User: Which surface of the toxin HigB-2, from Endozoicomonadaceae, does this nanobody cover?

Target: MEFVEASIFTKIITQLMSDDDYRAMQEAMIAQPDIGSVIKATGGLRKFRWKLGDSGKRGGVRTIYYWQVSEETFYMLYAYTKNRQKDLTSAEKKVLSELAREFCNE

Starting nanobody: QVQLQESGGGLVQPGGSLRLSCAASGYIRRNSKLNWVRQAPGEGREWVSGIRVGDGTTYYADSVKGRFTIARDNVKNTLYLLMDSLKSDDTAVYYCARTVKSRTTGIEIYYWGQGTQVTVSS

Model: It covers the target's strand around Val4, Glu5 and Ala6, the adjoining Ser7, and a helix bearing Val95, Leu99, Glu102 and Phe103, mostly with its CDR3 loop. Numbering is sequential along each chain and follows no antibody scheme. All structures and binding changes here are computed predictions, with no measurement behind them.

User: Call the best design so far the parent. In round 1, could the substitution I109R cost the binder some of its grip?

Model: Yes, the predicted grip loosens sharply. In CDR3, Ile109 rests against the target's Ala6, Leu99 and Phe103, whereas the arginine variant has no reliable placement. That hydrophobic patch probably accommodates a charge poorly.

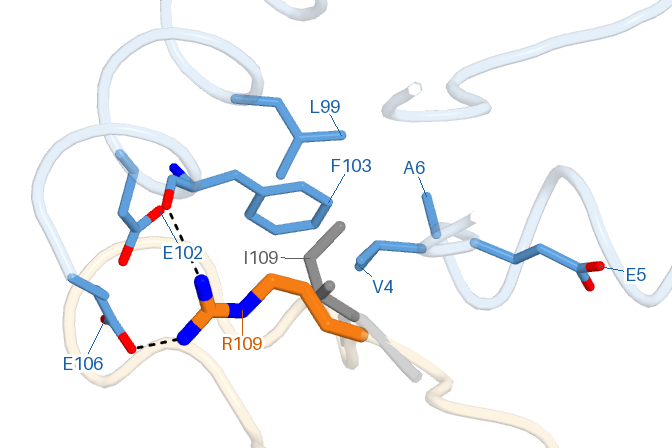
I109R near target Ala6, Leu99 and Phe103, with the old side chain gray, the new one orange and target residues blue. Only one of the repeated predictions is pictured each time, with dashes for its possible hydrogen bonds; some don't hold up in repeat predictions, and the text doesn't count them.

User: Does the variant with S102T and Y111F bind more tightly than the parent?

Model: No, it is predicted to bind far less tightly. In the parent's CDR3, Ser102 hydrogen-bonds to target Glu102 and touches Phe103, while Tyr111 lies against target Val4. The variant cannot be placed with confidence. Either threonine's extra methyl or the missing tyrosine hydroxyl could be responsible.

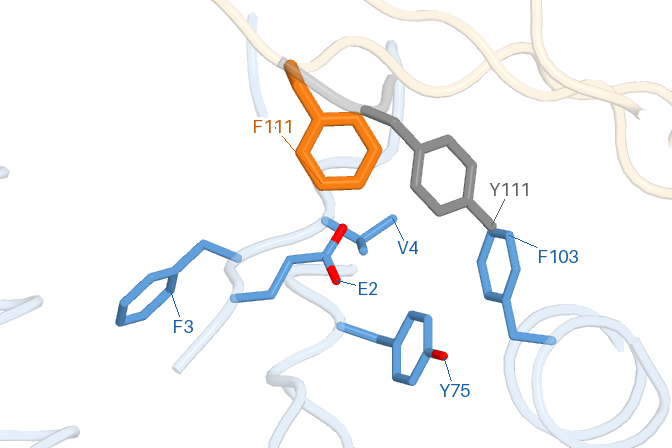
Y111F near target Glu2, Val4 and Tyr75.

User: My colleague thinks I109L binds more poorly than the parent. Is that true?

Model: No, it is predicted to bind more strongly, and it becomes the parent. Leucine keeps isoleucine's contacts with target Ala6, Leu99 and Phe103 and also reaches Val4 and Tyr75. Branching farther from the backbone seems to give the same hydrophobic bulk a better fit between strand and helix.

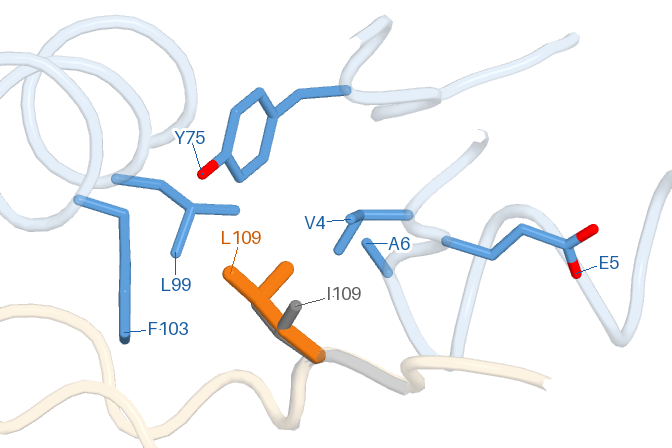
I109L among target Val4, Ala6, Tyr75, Leu99 and Phe103.

User: Could L109H loosen the binder's hold?

Model: Yes, the modelled hold is much weaker. Leucine's packing across the target's strand and helix gives way to an uncertain binding position. Histidine's polar ring probably lacks suitable hydrogen-bond partners in this largely nonpolar spot.

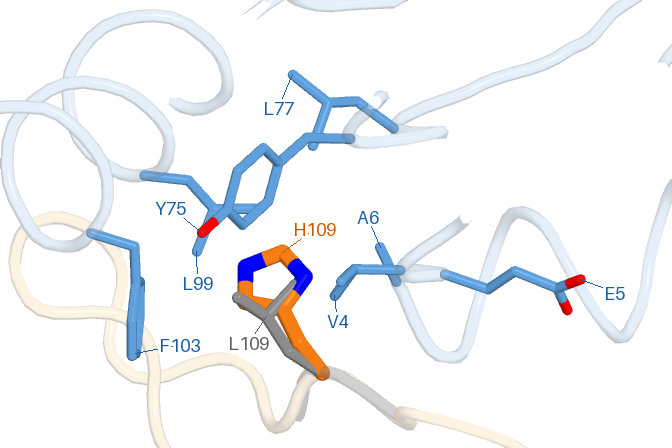
L109H laid onto the parent's pose, near target Val4, Tyr75, Leu99 and Phe103.

User: Does K101R bind more tightly than the parent does?

Model: No, about as tightly in the prediction, so lysine stays. Lys101 in CDR3 has no persistent target contact, and arginine only grazes target Glu102 and Phe103. The binder's Gln1 also picks up target Glu2. Exchanging positive side chains at the margin of the interface appears to matter little.

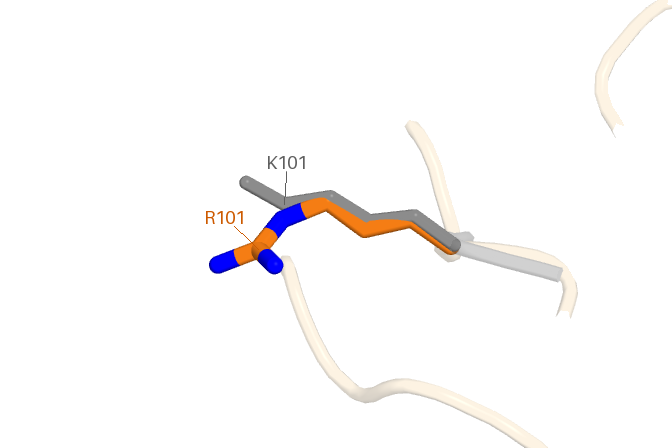
K101R, with no target residue close enough to be drawn.

User: Is my colleague right to expect poorer binding from E108R?

Model: Yes, predicted binding is far poorer. Glu108 in CDR3 forms a backbone-to-backbone hydrogen bond with target Ser7, and the arginine variant finds no dependable orientation. Arginine has the same backbone groups, so that bond does not explain the loss, though the reversed charge might.

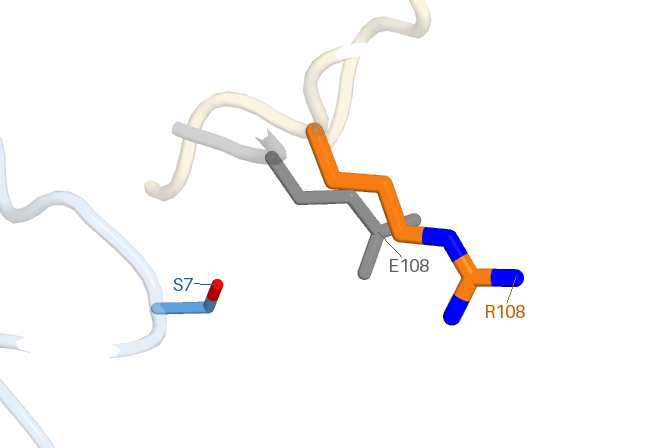
E108R laid onto the parent's pose, beside target Ser7.

User: Could T105E cost some grip?

Model: Yes, the computed grip loosens. Thr105 in CDR3 leans on Val95, Glu98 and Leu99 of the target helix, while the variant's placement is uncertain. Glutamate would bring a negative charge next to hydrophobic side chains and another acid, which is plausibly unfavorable.

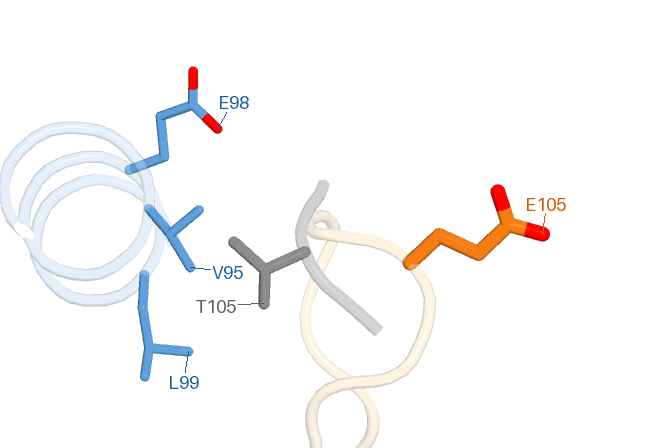
T105E laid onto the parent's pose, near target Val95, Glu98 and Leu99.

User: Does the E108G variant bind more tightly than the parent?

Model: No, less tightly, according to the prediction. Glycine keeps the backbone pairing with target Ser7 and adds further hydrogen bonding to it, and the binder's Gln1 meets target Glu71. These contacts do not account for the decline. Lost charge or a floppier loop might.

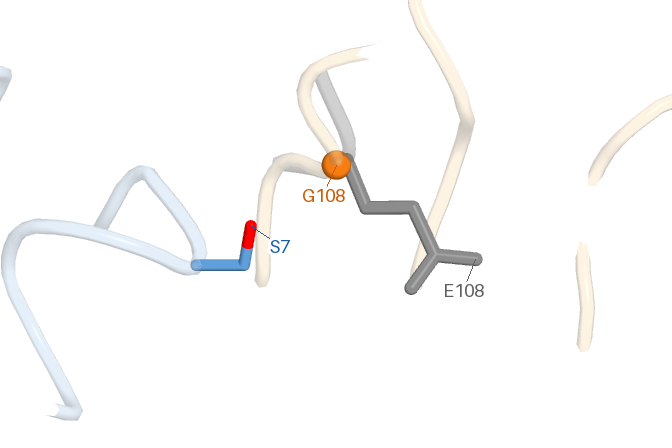
E108G beside target Ser7.

User: My colleague suspects Y110W weakens binding. What is your opinion?

Model: Predicted binding is stronger, so Y110W joins I109L in the parent. Like tyrosine, this CDR3 tryptophan pairs its backbone with target Glu5 and lies against Ser7, while the binder's framework Trp112 loses its contact with Glu5. The larger ring may cover the surface better, but the contacts leave the gain unexplained.

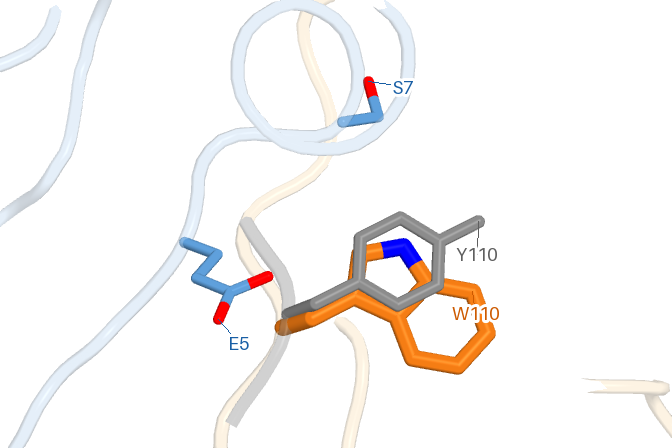
Y110W beside target Glu5 and Ser7.

User: Could S102R together with E108G weaken the grip?

Model: Yes, the predicted grip weakens greatly. The parent's Ser102 engages target Glu102 and Phe103, and its Glu108 pairs with target Ser7, but the variant has no convincing bound arrangement. E108G was already unfavorable alone, and arginine may add crowding where serine fits.

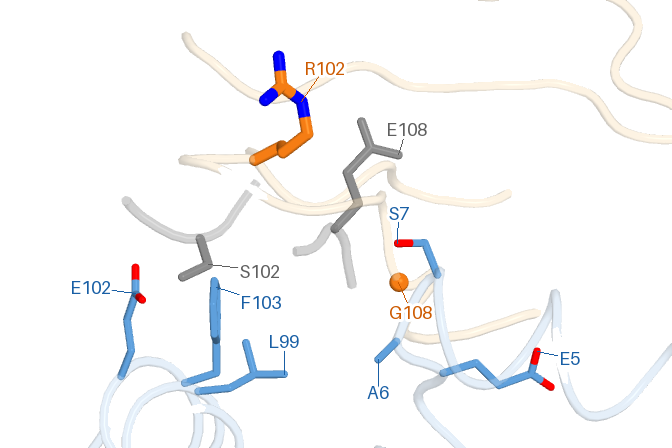
S102R and E108G laid onto the parent's pose, near target Ser7, Glu102 and Phe103.

User: Does L109F give tighter binding than the parent?

Model: No, modelled binding is far weaker. Leucine fits among target Val4, Ala6, Tyr75, Leu99 and Phe103, whereas phenylalanine leaves the binder without a trustworthy position. Being hydrophobic is apparently not enough, and the rigid ring may be too large.

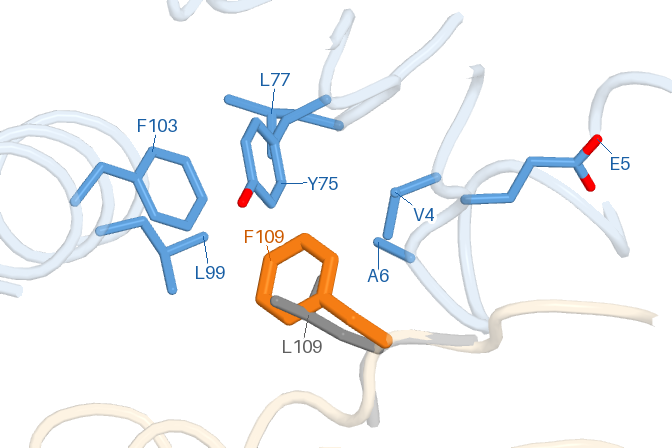
L109F among target Val4, Tyr75, Leu77, Leu99 and Phe103.

User: Is E108D a poorer binder, as my colleague thinks?

Model: No, predicted binding is comparable, and the parent keeps glutamate. Aspartate preserves the backbone bond to target Ser7. Since arginine and glycine both fared worse, negative charge may matter more here than side-chain length.

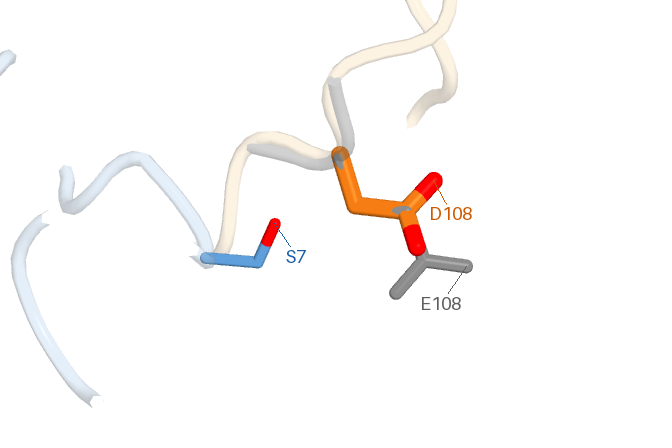
E108D beside target Ser7.

User: Could W110F with Y111V cost the binder some of its hold?

Model: Yes, the hold is expected to loosen. Phe110 retains tryptophan's contacts with target Glu5 and Ser7, and Val111 touches target Glu2 as well as Val4. The binder's Arg98 gains a salt bridge to Glu2, while its Gln39 loses a hydrogen bond to target Asp19. Smaller side chains may bury less surface, but this round cannot separate their effects.

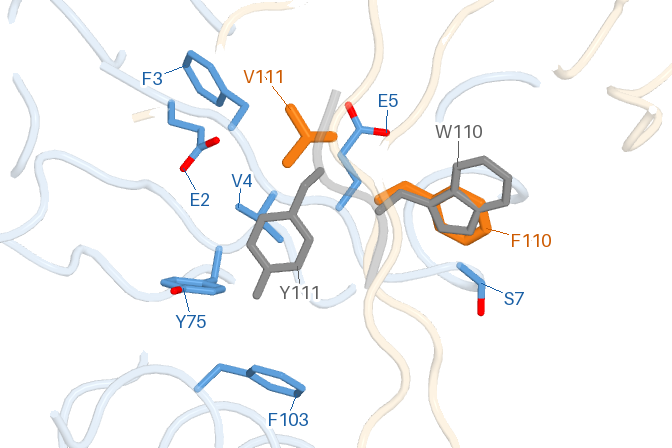
W110F and Y111V near target Glu2, Val4, Glu5 and Ser7.

User: Does the variant carrying R103P and E108D bind more tightly?

Model: No, it is computed to bind less tightly. Arg103 in CDR3 hydrogen-bonds through its backbone to target Glu102, which proline merely brushes. Asp108 keeps and extends the bonding to target Ser7. Elsewhere, the binder's Thr105 loses target Leu99 and its Gln1 gains target Glu71. E108D alone was neutral, so suspicion falls on proline, which has no backbone NH and restricts the loop's shape.

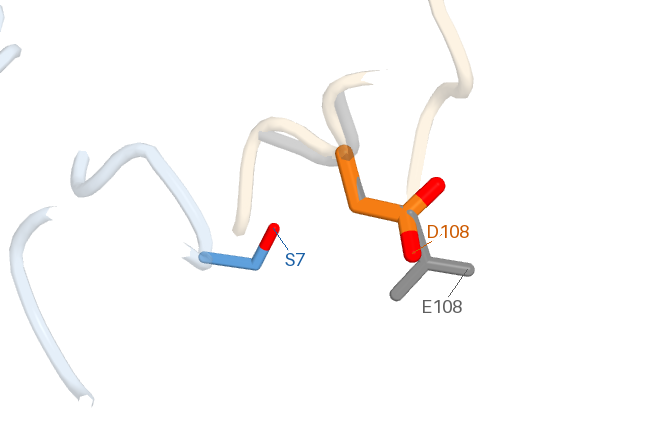
E108D next to target Ser7.

User: My colleague expects L109S to bind more poorly than the parent. Do you agree?

Model: Yes, much more poorly in the prediction. Where leucine bridges the target's strand and helix, serine yields no well-defined complex. Small and polar, it probably leaves the hydrophobic space unfilled.

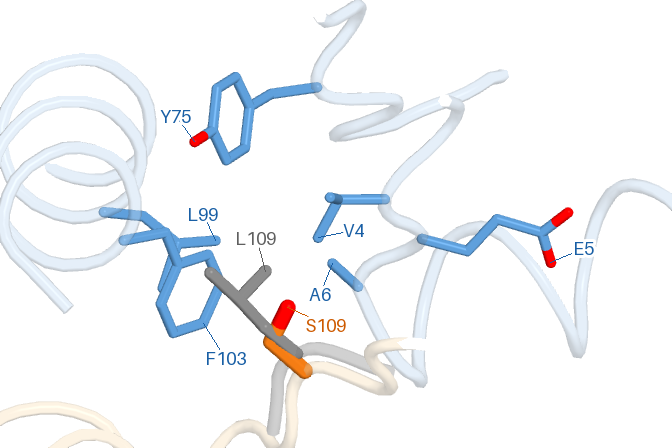
L109S among target Val4, Ala6, Tyr75, Leu99 and Phe103.

User: Could S102T with Y111W loosen the grip?

Model: Yes, the modelled grip loosens severely. The parent's Ser102 meets target Glu102 and Phe103, and its Tyr111 meets target Val4, but the variant cannot be positioned reliably. Both pairs containing S102T fare badly, which casts suspicion on threonine, although both also replace Tyr111.

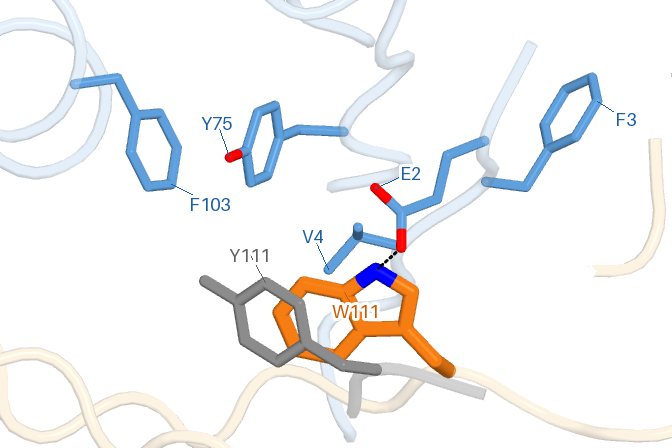
Y111W near target Glu2, Val4 and Tyr75.

User: Does I107F bind more tightly than the parent?

Model: No, it is predicted to bind less tightly. Ile107 in CDR3 touches target Leu99, and phenylalanine reaches Ile8 and Val95 too. The wider contact does not explain the loss, though the ring may fit awkwardly or strain the loop.

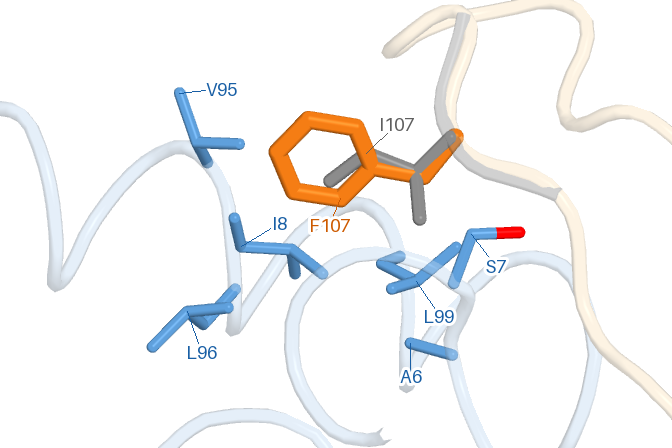
I107F near target Ile8, Val95 and Leu99.

User: Is my colleague right that R29P with T99S binds more poorly?

Model: No, predicted binding is stronger, and both substitutions are kept. Arg29 in CDR1 touched target Phe103 in the starting design, but in this parent neither it nor Thr99 in CDR3 has a lasting target contact, and nor do their replacements. The binder's Trp110 also stops resting on target Ser7. The contacts do not explain the gain. An effect on loop shape is possible, and neither substitution can be credited alone.

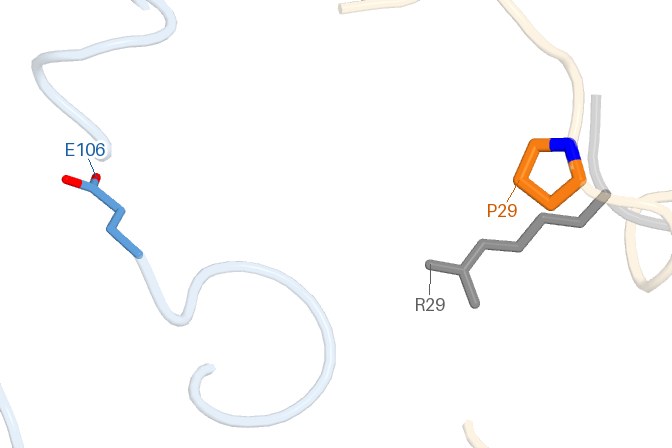
R29P near target Glu106.

User: Which design is best overall?

Model: It carries R29P, T99S, I109L and Y110W: QVQLQESGGGLVQPGGSLRLSCAASGYIPRNSKLNWVRQAPGEGREWVSGIRVGDGTTYYADSVKGRFTIARDNVKNTLYLLMDSLKSDDTAVYYCARSVKSRTTGIELWYWGQGTQVTVSS

It is predicted to bind far better than the starting nanobody, with moderate confidence in the modelled interface.

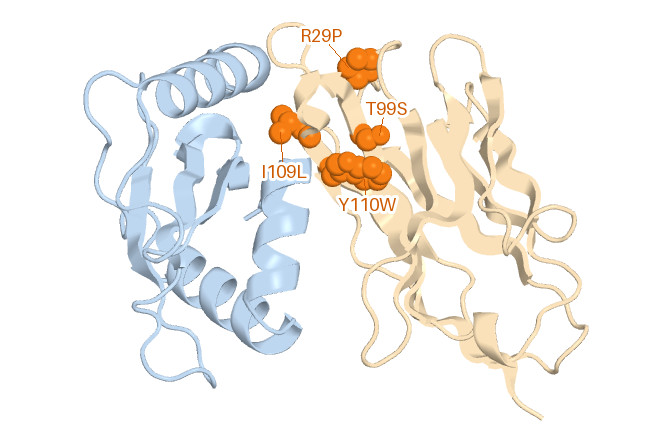
The whole final complex, with the target pale blue, the binder pale orange and side chains that differ from the start as orange spheres.

User: What does this target want from a binder?

Model: The predictions favor a CDR3 that pairs with the target's backbone and fills the hydrophobic patch between strand and helix. Binder position 109 needs a medium-sized aliphatic side chain, with leucine ahead of isoleucine. On either side, positions 108 and 110 bond to the backbone of target Ser7 and Glu5, and they favor an acid and tryptophan respectively.

Along the target helix, the favored design keeps the binder's Ser102, Arg103 and Thr104 hydrogen-bonded to Glu102, with its Val100, Thr105 and Ile107 supplying compact packing. Its Tyr111 covers target Val4, and framework Gln39 and Arg45 reach target Asp19 and Glu5. The binder's Pro29 and Ser99 are supported only as a pair.

The predictions argue against charged, polar or aromatic residues at binder position 109, arginine or glycine at 108, glutamate at 105 and phenylalanine at 107. Proline at 103 and replacements at 102 or 111 also look risky, though that evidence comes only from paired substitutions.